Changing a minibinder against a NUDIX protein

The starting design was a helical minibinder of 86 residues that laid its first and fourth helices against a NUDIX domain-containing protein from Alphaproteobacteria. All structures here were computed, and each binding outcome is a structure prediction model's assessment of the interface rather than a measurement.

Target sequence: MMRRFGKVPNLGKKYARRPGVYAILTRGDQILLTYQEEPDFEFQLPGGGIDKGENSIQALHREVLEETGWLISKPRFLGVYKRFVYMPEYKMHAEKICKIYHAVPSLKTSNLLEKGHTAHIMHSHLALRLIRGGDLHFLENHLKKI

Starting binder sequence: MSFLDELYDIFVELYRARRKSKNYEDVRKAAKKALEKLEKNKTDKEKEIIKEIIKGLKKQKDGSLESIVAIIIKASKKVEAYLSKE

Folding the sequences together gives this model.
Amino acid sequence: MMRRFGKVPNLGKKYARRPGVYAILTRGDQILLTYQEEPDFEFQLPGGGIDKGENSIQALHREVLEETGWLISKPRFLGVYKRFVYMPEYKMHAEKICKIYHAVPSLKTSNLLEKGHTAHIMHSHLALRLIRGGDLHFLENHLKKI
Amino acid sequence: MSFLDELYDIFVELYRARRKSKNYEDVRKAAKKALEKLEKNKTDKEKEIIKEIIKGLKKQKDGSLESIVAIIIKASKKVEAYLSKE
């Protein structure tokens, strides 16, 4: 059963399903996050949508590389959650399916990142204060096990 | 609550205040006040770290959220280095 985080969907609206992949990237007590300017100017787990022709793992590697410049190893699926949002850039209501992975940042190969993103390594205590919602749920659970 | 946790509470409040589009000077003054209050009853080394953070905030002319994030991250790494020497 997939848990919902955030707003209850409007019964009168149709929501387009939008699968995405996101990574909890840790090495010891340090976590790699992205900071994204538009639209919300917030810290996030690296990740994004799955492109046509990609599987989830291919998308995870691509999104982490694009947003942080890091290669990753040992991706492990942790779970999935859903949330309902309005996406103004597409003028549509979306049911975002957020697949959460853990992986290890292996090698930083690029400083040329996707526009509007910066990458930040920080202590887990700071990351827990910056991340919200379903991402926080999975991050907390992961850190409790280690 | 550890020194690291107390610093991170202040950083998160600074970050949240700036995201709400509060004037940078007001946000910087509030952060400085909180850091000075935190400095009470701290070791000389911890006070030194706090004073360096305050100095960094004063030098930042660009009040963009990205610049504030950079200051927070730089300061957290300095604290982590201090703690690793214990």

On binder helix 1, D5, Y8, D9 and V12 gathered around R129 on a target helix, while Y15 and R19 reached the target stretch from D40 to F43. Helix 4 presented L65, V69, I72 and I73 to a largely aromatic and nonpolar target surface formed by Y35, F41, F43, H120, M122 and L126. Each design below was compared with its parent, the best design up to that point. Changes always refer to the binder.

The first change was R19A, in helix 1. The arginine had hydrogen-bonded to the backbone of target D40 and F41 and formed a salt bridge with E42. This design ranked lower. Alanine only grazed F41, and the likely cost was that a methyl group can neither span the gap nor donate hydrogen bonds.

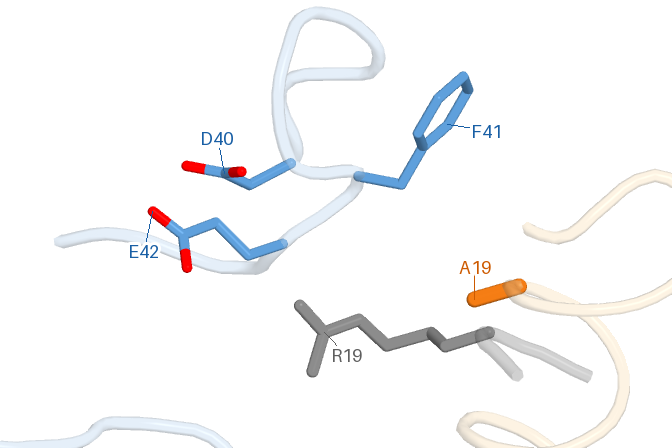
R19A near target D40, F41 and E42, with the old side chain in gray, the new one in orange and target residues in blue. Only one of the repeated predictions is pictured each time, with dashes for its possible hydrogen bonds; the description keeps to bonds found in a majority of the models.

S76F replaced a helix 4 serine that had only brushed target L126. The change was predicted to be neutral. Phenylalanine packed against L126 and binder F11 gained nonpolar contacts, but binder D5, Y15 and R19 each gave up hydrogen bonding. The gains and losses may have cancelled.

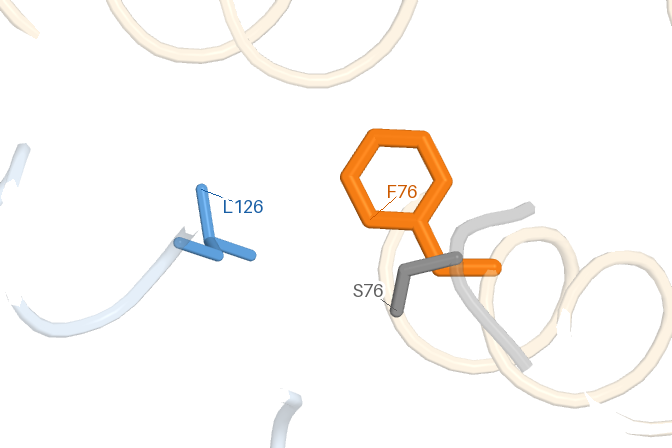
S76F beside target L126.

Farther along helix 4, E80H altered a glutamate that rested against target H123. The design was predicted to bind worse. Histidine hydrogen-bonded to H123 and packed against both H123 and H125, yet at the other end of the interface Y15 lost its bond to the target F43 backbone and R19 its salt bridge. Local gains apparently did not make up for those losses or for removing the acid.

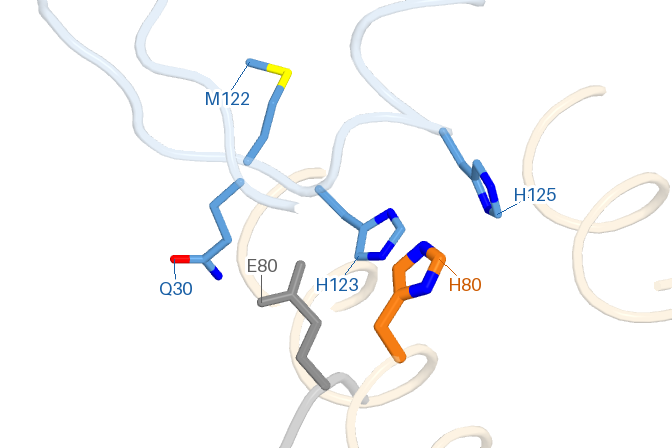
E80H with target Q30, M122, H123 and H125.

I73D put an aspartate in helix 4 where isoleucine had packed against target H120 and M122. It was predicted to destabilize the complex. Aspartate made only glancing contact with I121 and M122, and the same Y15 and R19 interactions disappeared. A short, charged side chain probably suits this patch poorly, since it sheds water at a cost and offers little nonpolar surface.

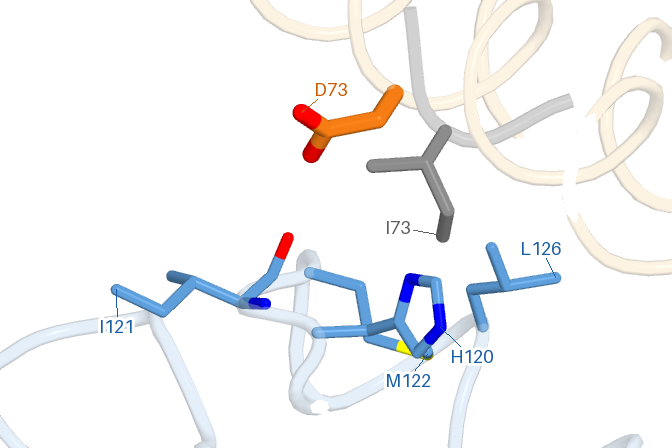
I73D among target H120, I121, M122 and L126.

L65M exchanged a helix 4 leucine lying against target Y35 and F41. This design ranked higher and became the parent. Methionine kept the Y35 contact but not the one with F41, and neighboring binder E66 picked up target T118. The flexible, unbranched side chain may have settled more easily beside the aromatic rings, though the contacts show no clear gain.

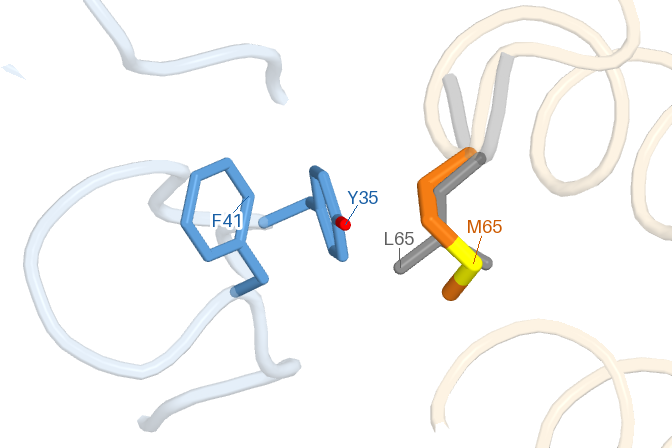
L65M next to target Y35 and F41.

R19Y was made on this parent, in which the arginine still bonded to the backbone of target D40 and F41 and lay near the like-charged R132. The prediction was for worse binding. Tyrosine leaned on D40 without making those bonds, and several helix 4 contacts fell away. As with alanine, the likely problem was the lack of a donor able to meet the loop's backbone.

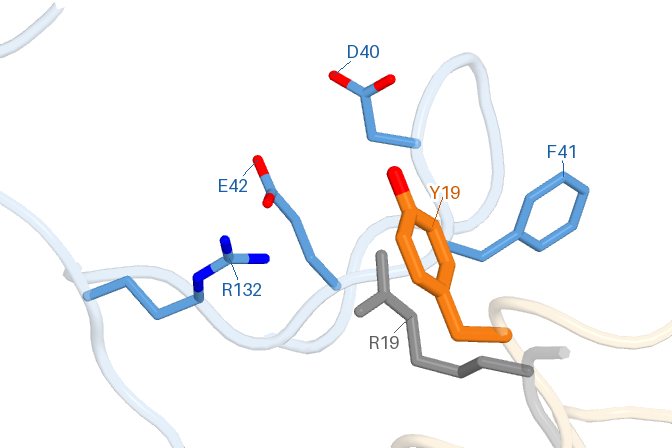
R19Y with target D40, F41, E42 and R132.

One helical turn away, Y15T changed a tyrosine that hydrogen-bonded to the backbone of target F43 and packed against F43 and L130. It was predicted to be deleterious. Threonine hardly reached either residue, and binder L4, D5 and Y8 also lost contacts. Although both side chains carry a hydroxyl, the ring was probably needed to fill the space and deliver that group to the target.

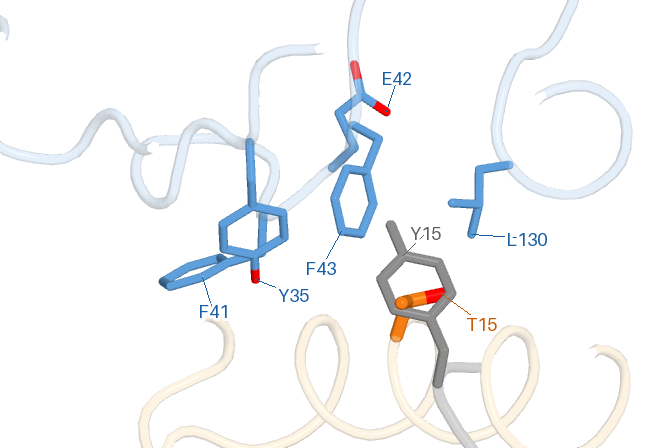
Y15T with target Y35, F41, E42, F43 and L130.

E80F came next, at a glutamate that in this parent hydrogen-bonded to target Q30 and touched H123. The design ranked lower. Phenylalanine packed against D29 and H123 but could not bond to Q30, and binder L4 and Y8 lost their contacts with H123. A bulky ring may fit badly at this polar edge.

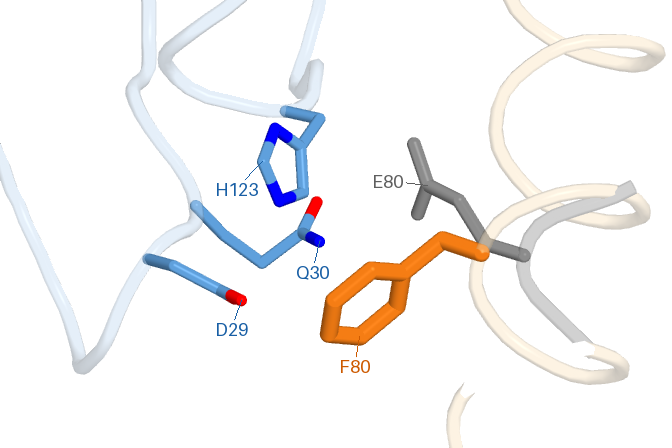
E80F near target D29, Q30 and H123.

Near the start of helix 1, L4F enlarged a leucine that packed against target H123. This was predicted to destabilize the complex. Phenylalanine found no stable contact with the target, while binder D5 lost its hydrogen bond to H125 and Y8 came away from H123. The larger ring may have unsettled this end of the helix.

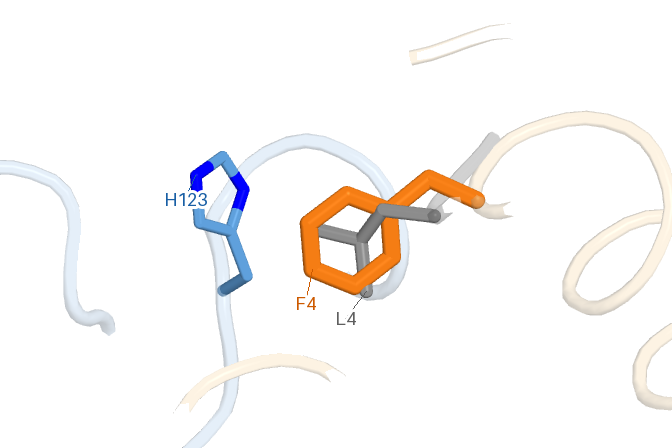
L4F beside target H123.

G56T lay in helix 3, at a glycine with no lasting target contact. The design was predicted to bind far better and became the parent. Threonine did not engage the target either. Binder M65 shifted from target Y35 to F41, and the E66 contact with T118 and the E80 bond to Q30 were lost, none of which explains so large a gain. Glycine makes helices flexible, so replacing it may have firmed up the binder's fold.

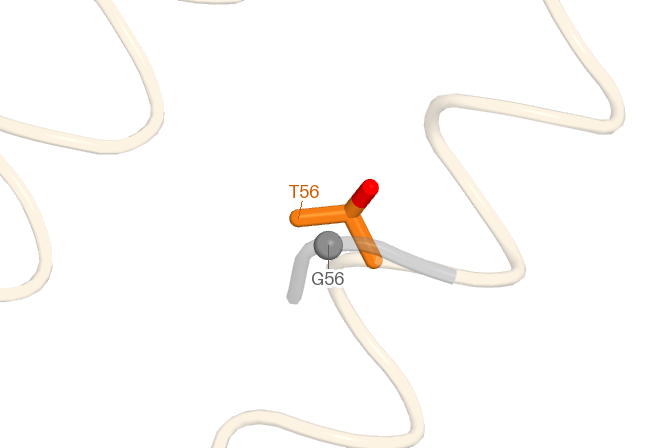
G56T, with no target residue close enough to be drawn.

R19A was then tried on the parent carrying L65M + G56T. Here the arginine bonded to the backbone of target D40 and F41, paired with E42 and sat near R132. The design ranked far lower. Alanine made no consistent contact, Y15 lost its bond to the F43 backbone, and M65 left F41. The arginine probably helped hold this whole region against the target loop.

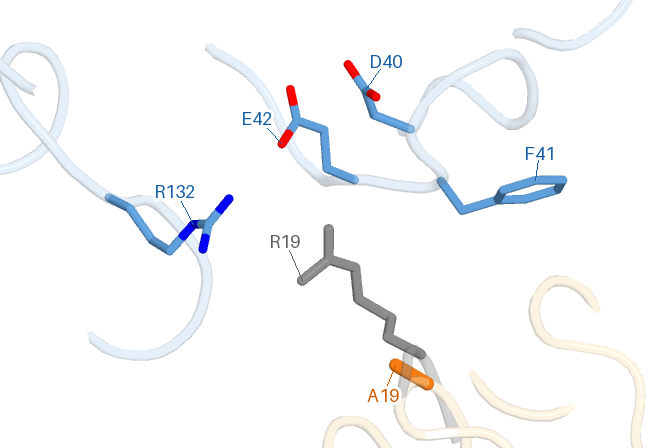
R19A with target D40, F41, E42 and R132.

R19K replaced the same arginine, with the same contacts, by the other long basic residue. Predicted binding was essentially unchanged. Lysine kept the backbone bonds to D40 and F41 and packed against F41, but made no salt bridge with E42. Taken with alanine and tyrosine, this suggests that a long, positively charged donor reaching the backbone mattered more than the salt bridge. The parent kept its arginine.

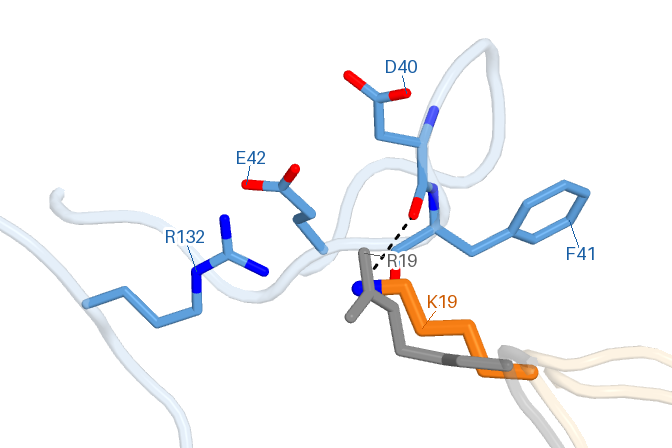
R19K with target D40, F41, E42 and R132.

E80M returned to the helix 4 glutamate, which now only skimmed target Q30 and H123. The change was predicted to be strongly deleterious. Methionine packed against both and nothing was lost elsewhere, so the contacts do not account for the drop. Histidine, phenylalanine and methionine all removed the negative charge, which may have been useful against this target's basic surface or within the binder itself.

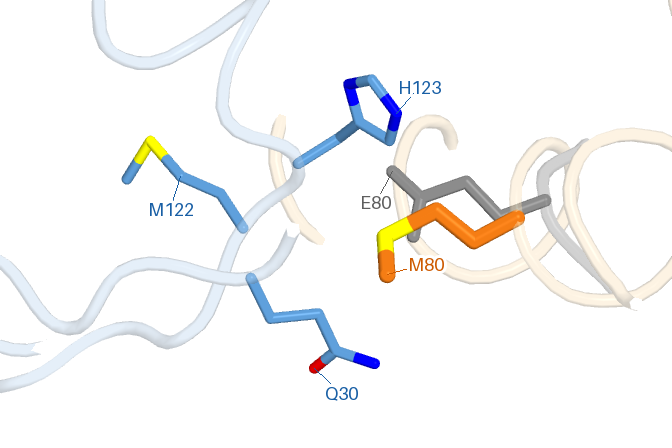
E80M with target Q30, M122 and H123.

Y8H altered a helix 1 tyrosine that spread across target H123, H125, L126 and R129. Much worse binding was predicted. Histidine retained only L126, and binder D5 lost both its hydrogen bond to H125 and its salt bridge with R129. The smaller, more polar ring probably could not cover the target helix or support the neighboring aspartate.

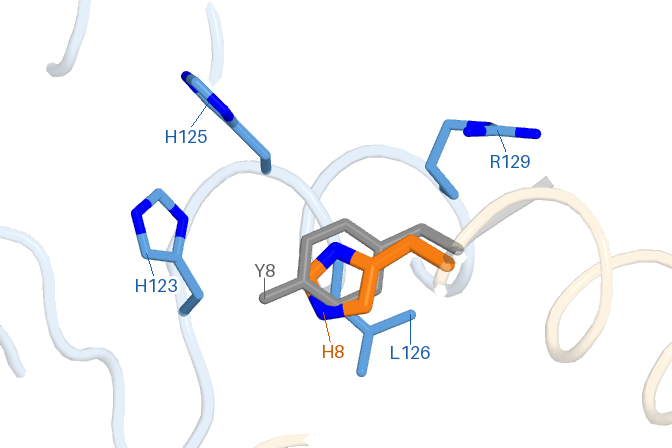
Y8H with target H123, H125, L126 and R129.

D5T changed that aspartate directly, at a position that packed against and hydrogen-bonded to target H125 and paired with R129. It was predicted to destabilize the complex greatly. Threonine made only faint contact with R129, and Y8 slipped off H123. An uncharged hydroxyl seems a poor substitute for a carboxylate that can engage a histidine and an arginine together.

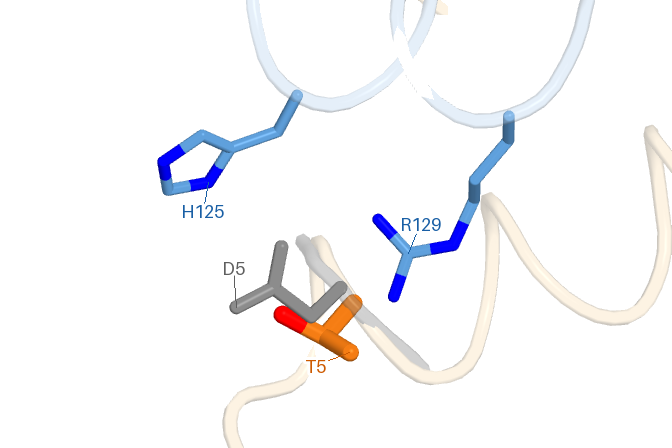
D5T beside target H125 and R129.

V12A trimmed a helix 1 valine that packed against target R129. The change was predicted to be beneficial and was kept. Alanine still touched R129, while binder M65 regained target Y35 and E66 packed against E37. Alanine favors helices more than valine does, and its smaller size may also have let the binder sit more comfortably.

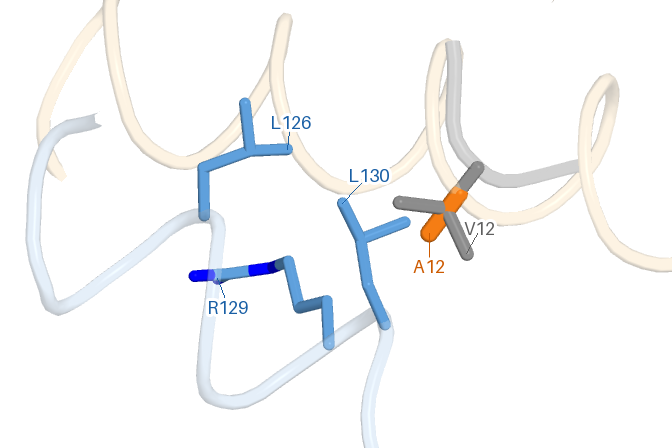
V12A with target L126, R129 and L130.

The best design overall carried L65M + G56T + V12A. It ranked far higher than the start, and its interface was predicted with confidence.

Final binder sequence: MSFLDELYDIFAELYRARRKSKNYEDVRKAAKKALEKLEKNKTDKEKEIIKEIIKTLKKQKDGSMESIVAIIIKASKKVEAYLSKE

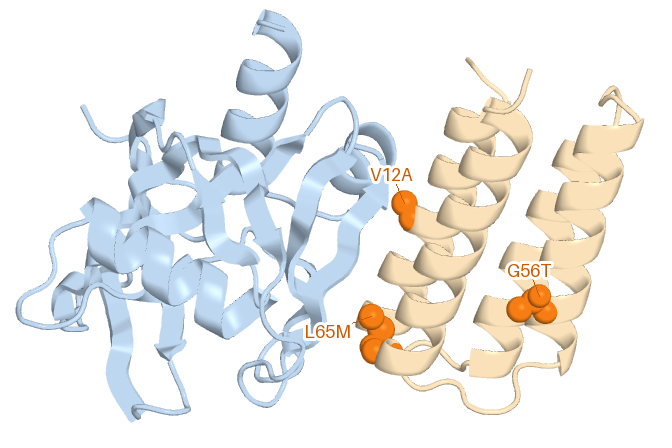
The final complex, with the target in pale blue, the binder in pale orange and the side chains that differ from the start as orange spheres.

For this target, the predictions favor a binder that holds both the helix bearing H125 and R129 and the stretch from D40 to F43. At the target helix, they favor an aspartate at binder position 5, a broad ring such as tyrosine at 8 and a small residue at 12. Binder D9 also paired with R129, but was never varied. At the other end, they favor tyrosine at 15 and arginine or lysine at 19, each able to hydrogen-bond to the target backbone.

Between these sites, the predictions favor nonpolar packing from helix 4, with methionine at 65 and isoleucine rather than an acid at 73, alongside the untested V69 and I72. They also favor keeping glutamate at 80 and, away from the interface, threonine over glycine at 56. They disfavor shortening the side chains at 8, 15 or 19, removing the charge at 5, 19 or 80, and placing large rings around target H123 from positions 4 or 80. Extra packing alone, as at 76 and 80, brought no predicted benefit.